# Antibody Fv variants against FliT

The target was protein FliT from Rhodanobacteraceae.

Target sequence: MNAAFCDLDAVMTLTEAMHAAATEGRWDDLTDLEARRDPVLRSGTMRPAPETLESLKSIMLIDNLIKDLVSAARDEAAVAWDASRRVRRAVAAYTSF

Starting Fv, numbered sequentially along each chain: VH: QVQLVQSGAEVKKPGSSVKVSCKASGYTSGMPLEHWVRQAPGQGLEWMGEILVALDITDYNQRFKGRVTITADESTSTAYMELSSLRSEDTAVYYCARSNLSERLYAEIWGQGTLVTVSS VL: DIVMTQTPLSLSVTPGQPASISCRSSQSLYYKPGVYLLHWYLQKPGQSPQLLIYEASNRKSGVPDRFSGSGSGTDFTLKISRVEAEDVGVYYCMQSLKSPNTFGQGTKLEIK

Co-folded model of the target and the binder:
């Protein structure tokens, strides 16, 4: 049986929604969207293709933009959201033996 | 803190292959994305391809049309670039460079370069 | 492929004077609002390239503040407010928006 590939289109859709939420200051939505994205990232293996690499680059770039938006909005309360850390953990889970 | 150390200079004949190694020393974390870039004598920089080391996913410049193969061996922290069917215009210094996919998409750390000379 | 065109290709500058290098891309390097995937590298004589500016305008940690990057769309500029002897070398712009990543031809900076 072929293992299911991670649905990176769904991940990208959720990542774009996360960016929109952060841009608009919708912090509860951002948290909920991240919680929805995480299982999709863990749902399968990464397709070994250049398209996968392009998608991961885009996702991680957007995650860094979200991190910057969170940091800019913070006044002293450290809601340290690190979406790049979550994507890294999901990917690392598939590479561990 | 991470350093990239490349294998030594090579002299090759046309039609042969070369395999350049790039060993990462020091602590590495995150998701290394290793790039390979070459520079012909007196010329500019040309991107050859990249590998996401942890997942063994590659992307190649189509200019090389399947002559380039990039691989990685995590057990030795070493990546390799192999260029086949060598021609005289492949004479260049070959660099490995790394970015971290978990941070930003730019090569921040570069190896010292490996001169490959292709002559008959 | 996205073609990156640098001007000038050679620049001779008196120490302490400013320098400006232009990079033009054949396609917009826009990714998101305020984000252009254009980077600047310096290759000093006999050395490997080193990153100066990432995403058009961000200085890499440790790069002196006399270096600044600006621009948008297809037109980008690297400025050195006061050139020093250690700034000699070849400057390259590079785009990472599309595969294959591509470099400009390089601009050689010399001290006059």
């Amino acid at each position: 049986m072929n293992a299911a590939f991670c649905d990176l289109d769904a991940v990208m859709t959720l990542t774009e929604a996360m960016h929109a939420a952060a841009t608009e200051g919708r912090w509860d939505d951002l948290t909920d969207l991240e919680a929805r994205r995480d299982p999709v990232l863990r749902s399968g293996t990464m397709r070994p293709a250049p398209e996968t690499l392009e998608s991961l680059k885009s996702i991680m770039l957007i995650d860094n933009l979200i991190k910057d938006l969170v940091s800019a909005a913070r006044d002293e309360a450290a809601v340290a959201w690190d979406a790049s850390r979550r994507v890294r953990r999901a990917v690392a889970a598939y590479t561990s033996f | 803190q991470v350093q990239l150390v490349q294998s030594g200079a090579e002299v090759k004949k046309p039609g042969s292959s070369v395999k350049v190694s790039c060993k990462a020393s020091g602590y590495t974390s995150g998701m290394p994305l290793e790039h390979w870039v070459r520079q012909a004598p007196g010329q500019g920089l040309e991107w050859m391809g990249e590998i996401l080391v942890a997942l063994d996913i590659t992307d190649y410049n189509q200019r090389f049309k399947g002559r380039v193969t990039i691989t990685a061996d995590e057990s030795t922290s070493t990546a390799y670039m192999e260029l086949s069917s060598l021609r005289s215009e492949d004479t260049a210094v070959y660099y490995c460079a790394r970015s971290n996919l978990s941070e930003r998409l730019y090569a921040e750390i570069w190896g010292q370069g490996t001169l490959v000379t292709v002559s008959s | 492929d996205i073609v990156m065109t640098q001007t000038p290709l050679s620049l001779s500058v008196t120490p302490g004077q400013p320098a400006s290098i232009s990079c033009r891309s054949s396609q917009s390097l826009y990714y998101k609002p305020g984000v252009y995937l254009l980077h600047w590298y310096l290759q000093k004589p006999g050395q490997s390239p080193q990153l100066l500016i990432y995403e058009a305008s961000n200085r890499k940690s440790g790069v002196p503040d006399r270096f600044s990057g600006s621009g948008s769309g297809t037109d980008f500029t690297l400025k050195i407010s006061r050139v020093e002897a250690e700034d000699v070398g070849v400057y390259y712009c590079m785009q990472s928006l599309k595969s294959p990543n591509t470099f400009g031809q390089g601009t050689k900076l010399e001290i006059k």

All structures and effects on binding described here were predicted by computation, and none was measured.

## Variant 1: heavy-chain p.Leu101Ile and p.Arg104Lys

Together, the heavy-chain CDR-H3 edits p.Leu101Ile and p.Arg104Lys were expected to leave affinity about unchanged, so the starting design remained the running best. Leu101 had rested against target Leu56, Lys57 and Met60, whereas isoleucine made no lasting contact. Arg104 had formed a salt bridge with target Asp68, while lysine kept the charge but only grazed target Asn64. The contacts did not explain why these losses cost so little.

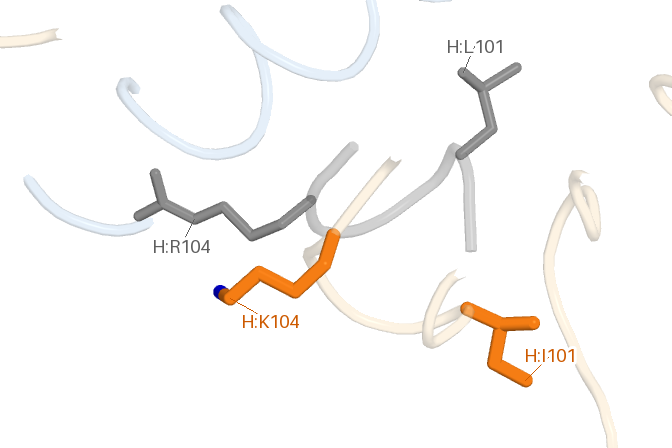
Heavy-chain p.Leu101Ile and p.Arg104Lys, with the old binder laid onto the new pose, old side chains gray and new ones orange; target residues, otherwise blue, are too distant to be drawn. These views use one predicted model apiece and draw its polar contacts as dashes; the text goes by what most predictions agree on, which may be fewer bonds.

## Variant 2: heavy-chain p.Ser102Gly

No appreciable change in affinity was expected from heavy-chain p.Ser102Gly, and it was not kept. This CDR-H3 serine had only brushed target Met60 and Asn64. Glycine was similarly peripheral, adding a faint contact with target Lys67, which suggested that the serine hydroxyl contributed little.

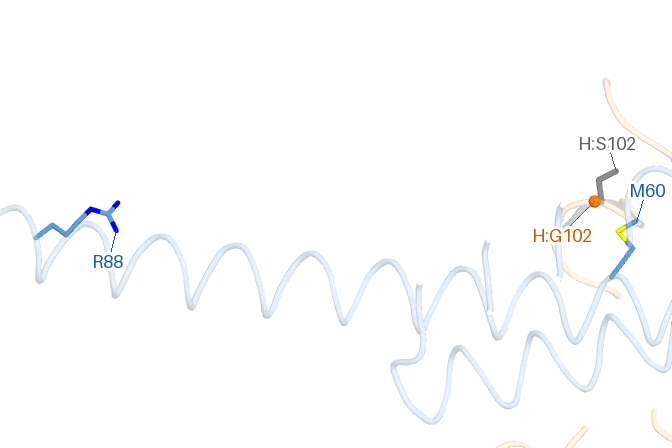
Heavy-chain p.Ser102Gly, with target Met60 and Arg88.

## Variant 3: heavy-chain p.Leu55Val

Heavy-chain p.Leu55Val, in CDR-H2, was expected to enhance affinity greatly, and this variant became the running best. Leucine had contacted target Met46 and Thr95, and the shorter valine retained only Met46.

The gains lay elsewhere in the heavy chain: Met31 met target Met60, Leu52 reached target Leu56, and Leu101 made a backbone hydrogen bond to target Asn64, although Leu33 lost target Leu53. The edit may therefore have let the heavy chain settle more favorably against the target's helical surface.

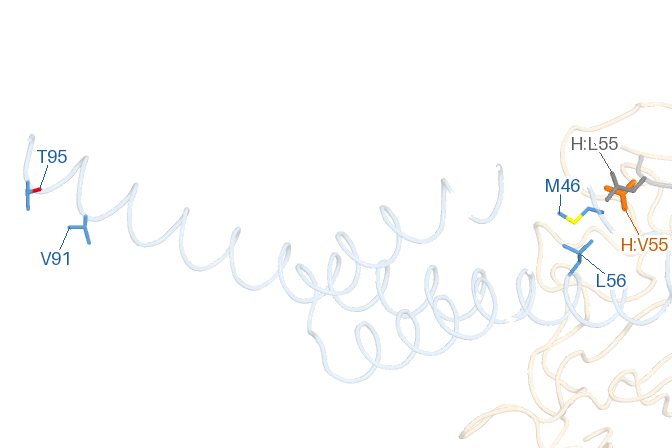
Heavy-chain p.Leu55Val, with target Met46, Leu56, Val91 and Thr95.

## Variant 4: heavy-chain p.Val55Tyr and light-chain p.Tyr31Phe

Combining heavy-chain p.Val55Tyr with light-chain p.Tyr31Phe was expected to enhance affinity, and both edits were carried forward in the new running best. Heavy-chain Tyr55 kept valine's contact with target Met46 and extended to target Leu56, while nearby Ile57 lost target Pro48.

In CDR-L1, light-chain Tyr31 had lain against target Leu61 and Ile62. Phenylalanine held these and also contacted target Ser58 and Leu65. A ring without the hydroxyl plausibly suited this largely aliphatic patch, but both edits added nonpolar contact, and neither could be credited alone.

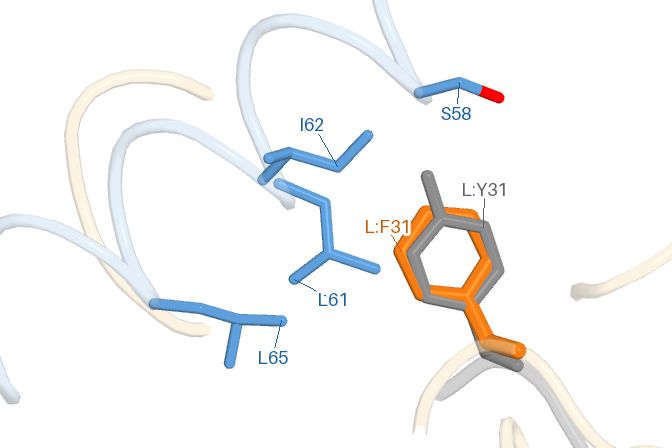
Light-chain p.Tyr31Phe, with target Ser58, Leu61, Ile62 and Leu65.

## Variant 5: heavy-chain p.Ser102Asp and p.Glu103Met

With heavy-chain p.Ser102Asp and p.Glu103Met in CDR-H3, expected affinity stayed about level, and the running best stood. Aspartate, like serine, only skimmed target Met60, Asn64 and Lys67. Methionine preserved the backbone hydrogen bond from position 103 to target Asn64, an interaction that need not depend on the side chain. Heavy-chain Glu50 lost its packing against target Lys57 without evident cost.

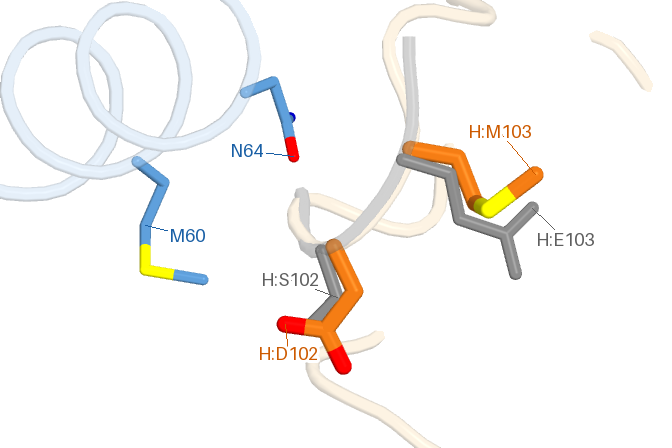
Heavy-chain p.Ser102Asp and p.Glu103Met, with target Met60 and Asn64.

## Variant 6: heavy-chain p.Glu34Val

The heavy-chain CDR-H1 edit p.Glu34Val was expected to reduce affinity and was dropped. Neither side chain consistently touched the target, yet the contacts of CDR-H3 changed. Heavy-chain Leu101 lost target Lys57 and Met60, along with its backbone hydrogen bond to target Asn64, and heavy-chain Leu105 took over the packing but not the bond. Glu34 may have supported the loop's conformation in a way that a short, nonpolar valine could not.

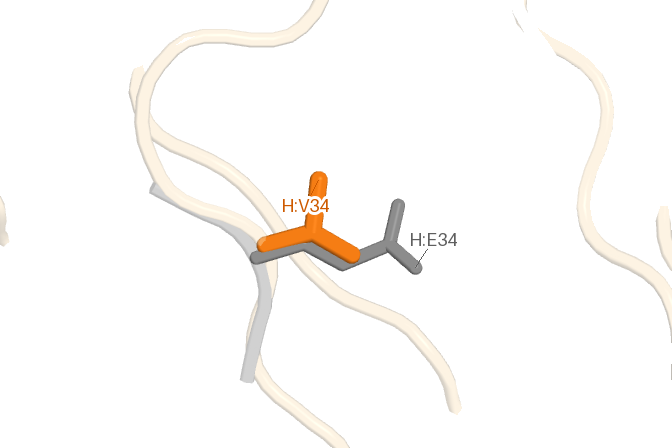
Heavy-chain p.Glu34Val, with no target residue near enough to be drawn.

## Variant 7: heavy-chain p.Tyr106Asp

Heavy-chain p.Tyr106Asp made no clear difference to expected affinity and was not retained. Exchanging an aromatic ring for a small acid was chemically drastic, but neither residue engaged the target from this CDR-H3 position, which probably accounted for the tolerance.

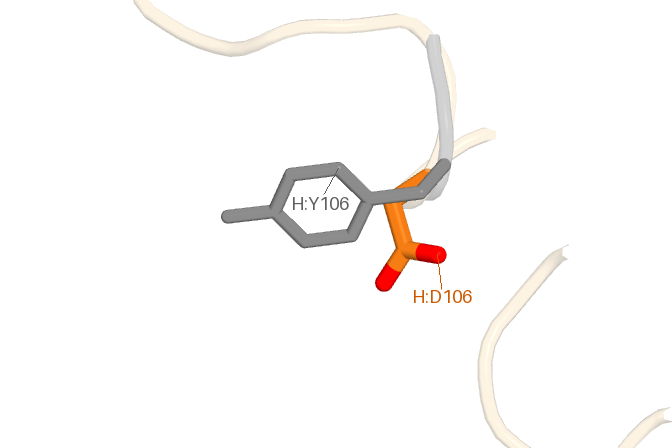
Heavy-chain p.Tyr106Asp, with no target residue within drawing distance.

## Variant 8: heavy-chain p.Arg104Thr

A reduction in affinity was expected from heavy-chain p.Arg104Thr, so the running best kept its arginine. That residue had lain along target Asn64 and paired with target Asp68. Threonine, short and neutral, lost the salt bridge and scarcely reached Asn64, and a new contact between heavy-chain Leu105 and target Leu61 did not compensate.

Lysine had also lacked the bridge in variant 1, without a penalty. A long, positive side chain near target Asp68 may thus have mattered more than the exact pairing, although that variant had a second edit and a different background.

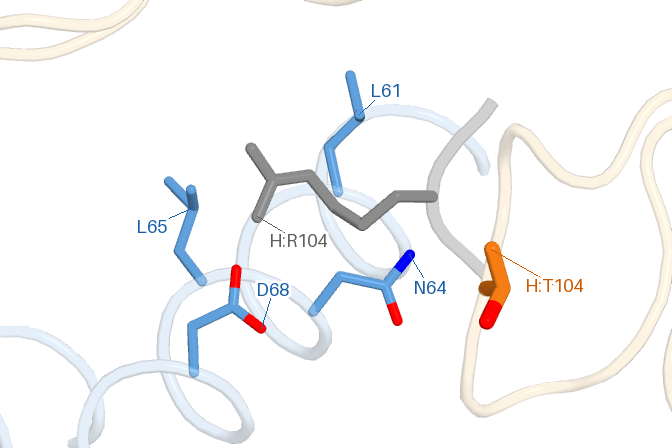
Heavy-chain p.Arg104Thr, with target Leu61, Asn64, Leu65 and Asp68.

## Variant 9: heavy-chain p.Met31Trp

In CDR-H1, heavy-chain p.Met31Trp was expected to leave affinity much as it was, and it was not adopted. Methionine and tryptophan both leaned on target Met60. The site apparently had room for the indole but offered it no additional partner.

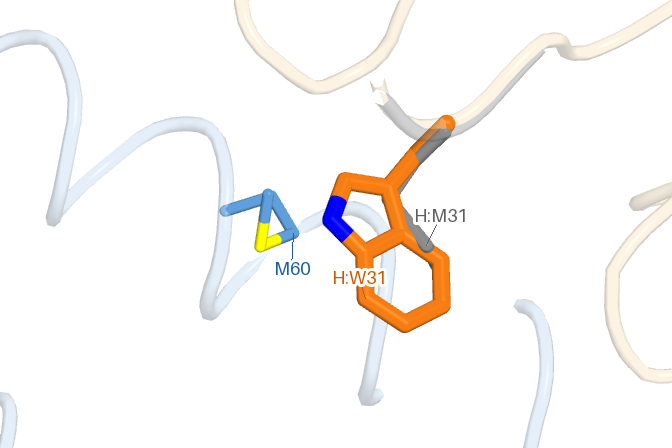
Heavy-chain p.Met31Trp, with target Met60.

## Variant 10: light-chain p.Pro33Phe

Light-chain p.Pro33Phe roughly matched the running best in expected affinity and did not replace it. The CDR-L1 proline had made no persistent contact, whereas phenylalanine reached target His19, Ile62 and Leu65. However, light-chain Lys32 gave up target His19 and Ile62, and light-chain Phe31 gave up target Leu65. The new ring seemed merely to take over surface that its neighbors had already covered.

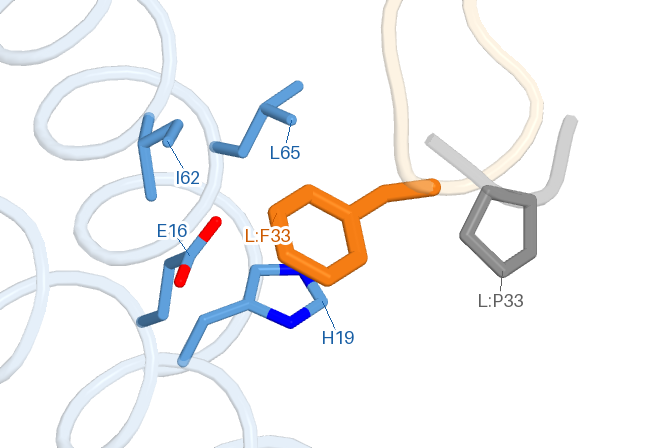
Light-chain p.Pro33Phe, with target Glu16, His19, Ile62 and Leu65.

## Variant 11: heavy-chain p.Ile57Arg and light-chain p.Asn101His

Heavy-chain p.Ile57Arg paired with light-chain p.Asn101His was expected to reduce affinity sharply, and neither edit was kept. In CDR-H2, isoleucine had contacted target Thr52. Arginine instead lay against target Pro48 and hydrogen-bonded to the backbone of target Met46, while heavy-chain Asp59 lost target Pro50. In CDR-L3, histidine formed a hydrogen bond to target Lys57, which asparagine had only grazed.

New hydrogen bonds do not always repay the cost of removing polar groups from water, and arginine may also have disturbed the fit around target Pro50. The penalty could not be assigned to either edit alone.

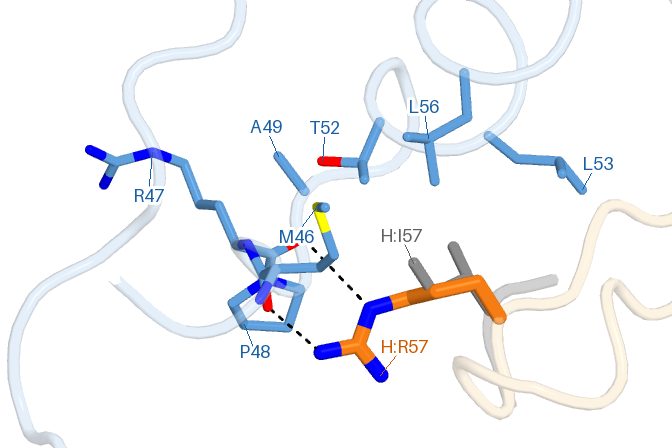
Heavy-chain p.Ile57Arg, with target Met46, Arg47, Pro48, Ala49, Thr52, Leu53 and Leu56.

## Variant 12: light-chain p.Glu55Val

Light-chain p.Glu55Val, in CDR-L2, was expected to reduce affinity and was set aside. Glutamate had made only glancing contact with target Leu61, and valine made none that lasted. Meanwhile, light-chain Phe31 lost target Leu65, and heavy-chain Arg104 shifted its packing from target Asn64 to target Lys67. The effect was probably indirect, with the glutamate helping to position neighboring loops.

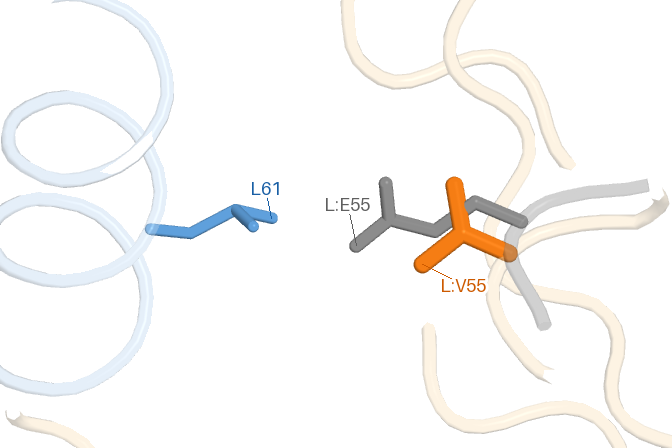
Light-chain p.Glu55Val, with target Leu61.

## Variant 13: heavy-chain p.Leu101Tyr

For heavy-chain p.Leu101Tyr, the expectation was reduced affinity, and the running best was unchanged. Leucine had contacted target Lys57 and Met60 and made a backbone hydrogen bond to target Asn64. Tyrosine retained none of this. Elsewhere in the heavy chain, Leu52 picked up target Met60, Leu105 met target Lys57 and Glu103 formed a salt bridge with target Lys67, while Asp59 lost target Pro50.

Isoleucine had also disengaged in variant 1 without a net penalty, so lost contact alone was an incomplete explanation. The bulkier ring may have forced a less favorable arrangement.

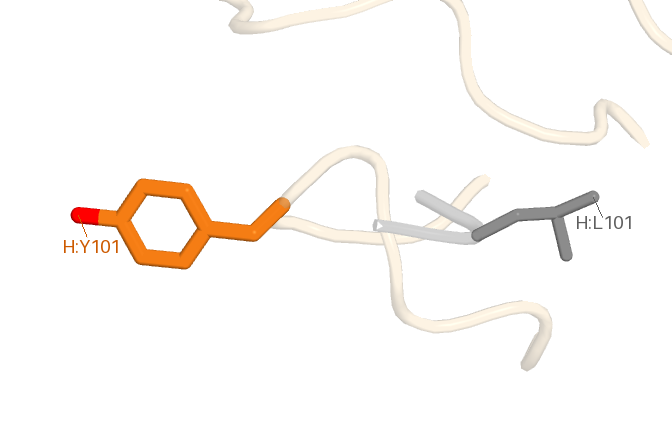
Heavy-chain p.Leu101Tyr, with the old binder laid onto the new pose and no target residue close enough to be drawn.

## Variant 14: heavy-chain p.Glu50Ala

Affinity was expected to hold about steady with heavy-chain p.Glu50Ala, which was not carried forward. The CDR-H2 glutamate had lain against target Leu53 and Lys57 and formed a salt bridge with the lysine. Alanine only brushed target Leu53, but heavy-chain Leu33 regained contact with that residue. This may have offset the loss, or the salt bridge may have been worth little after desolvation.

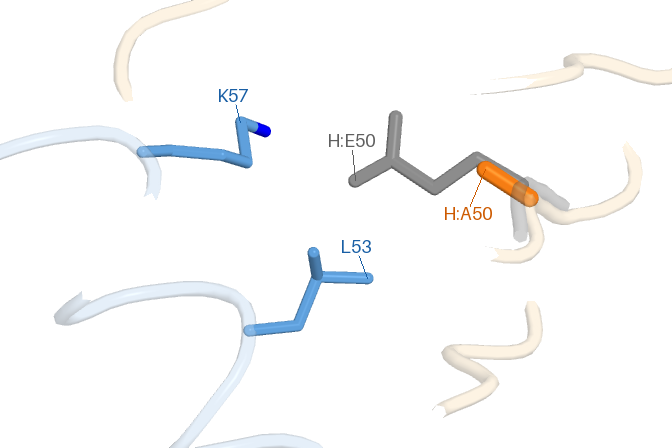
Heavy-chain p.Glu50Ala, with target Leu53 and Lys57.

## Variant 15: heavy-chain p.Tyr55Trp and light-chain p.Phe31His

The combination of heavy-chain p.Tyr55Trp and light-chain p.Phe31His was expected to reduce affinity greatly and was discarded. Tryptophan preserved tyrosine's contacts with target Met46 and Leu56. Histidine kept target Leu61 but lost target Ser58, Ile62 and Leu65, and heavy-chain Glu50 no longer packed against target Lys57. A smaller, more polar ring on a hydrophobic patch seemed the likelier cause, though a cost from tryptophan could not be excluded.

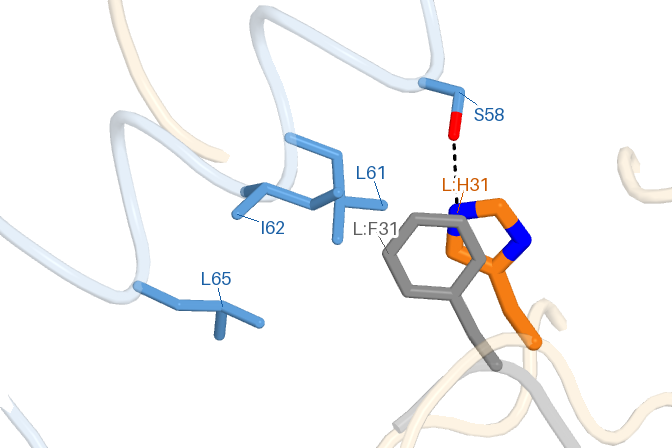
Light-chain p.Phe31His, with target Ser58, Leu61, Ile62 and Leu65.

## Variant 16: heavy-chain p.Thr58Ser

Heavy-chain p.Thr58Ser was expected to have essentially no effect on affinity and was not kept. Both residues sat in CDR-H2 at the fringe of target Pro50 and Leu53, so the threonine methyl probably did little. Heavy-chain Ile57 recovered target Pro48 without apparent benefit.

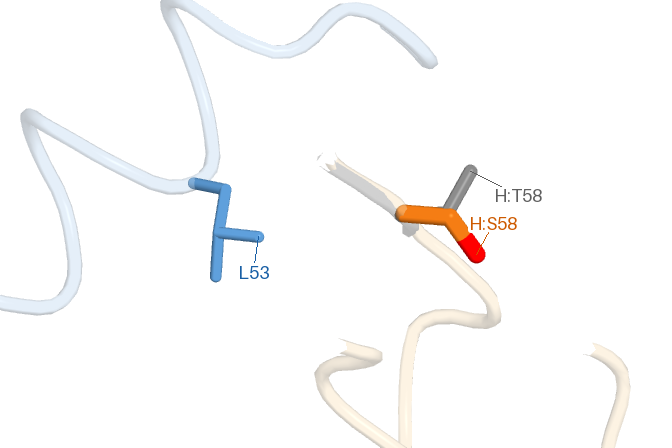
Heavy-chain p.Thr58Ser, with target Leu53.

## Variant 17: heavy-chain p.Ser102Arg and light-chain p.Tyr30Gln

Heavy-chain p.Ser102Arg and light-chain p.Tyr30Gln together left expected affinity about the same, and the running best stayed in place. Serine had skimmed target Met60, Asn64 and Lys67, and arginine only lightly touched the latter two. Neither residue at light-chain position 30, in CDR-L1, engaged the target. Heavy-chain Ile57 gained target Pro48 and Ala49 while heavy-chain Glu50 lost packing against target Lys57, with no evident net effect.

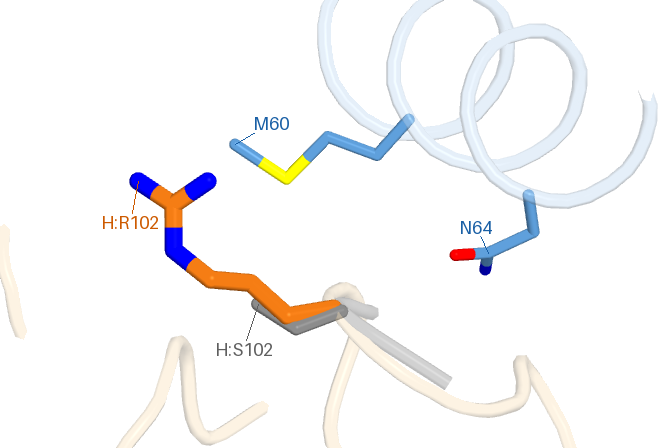
Heavy-chain p.Ser102Arg, with target Met60 and Asn64.

## The resulting design

The best design overall was variant 4, which was expected to have far higher affinity than the start. It carried heavy-chain p.Leu55Tyr, reached by way of valine, and light-chain p.Tyr31Phe, and its interface was predicted with confidence.

Final Fv: VH: QVQLVQSGAEVKKPGSSVKVSCKASGYTSGMPLEHWVRQAPGQGLEWMGEILVAYDITDYNQRFKGRVTITADESTSTAYMELSSLRSEDTAVYYCARSNLSERLYAEIWGQGTLVTVSS VL: DIVMTQTPLSLSVTPGQPASISCRSSQSLYFKPGVYLLHWYLQKPGQSPQLLIYEASNRKSGVPDRFSGSGSGTDFTLKISRVEAEDVGVYYCMQSLKSPNTFGQGTKLEIK

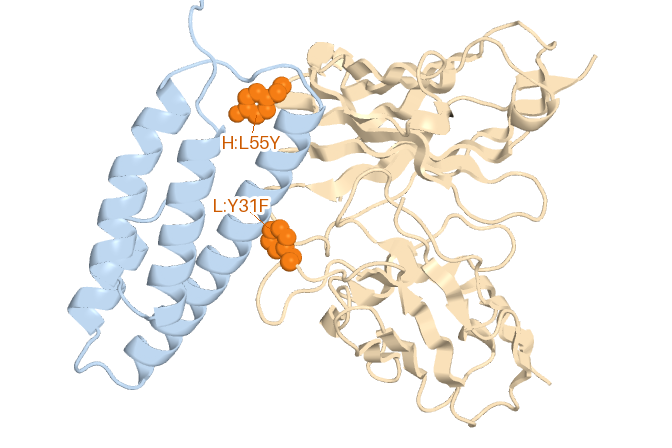
The whole final complex, with the target pale blue, the binder pale orange and the side chains that differ from the start as orange spheres.

## What this target wanted from a binder

The predictions favored nonpolar coverage of two target patches. Light-chain Phe31 covered target Leu61, Ile62 and Leu65, helped by light-chain Val35, Leu37 and Lys32, the last also pairing with target Glu16. Heavy-chain Met31, Leu52, Tyr55 and Leu101 covered target Met46, Leu53, Leu56, Lys57 and Met60. At heavy-chain position 55, valine was strongly preferred to leucine, and tyrosine did better still when accompanied by light-chain Phe31, so size alone was no guide.

In heavy-chain CDR-H3, the predictions favored an aliphatic residue at 101 and a positive one at 104, near target Asp68. They also favored keeping heavy-chain Glu34 and light-chain Glu55, despite their scant direct contact. Heavy-chain positions 31, 50, 58, 102, 103 and 106 and light-chain positions 30 and 33 tolerated the replacements tried, without gain.

The changes to avoid, by these predictions, were valine in place of either supporting glutamate, tyrosine at heavy-chain 101 and threonine at heavy-chain 104. Least favored were heavy-chain Arg57 with light-chain His101, and heavy-chain Trp55 with light-chain His31. Each of those pairs put a charged or polar side chain where a hydrophobic one had met the target.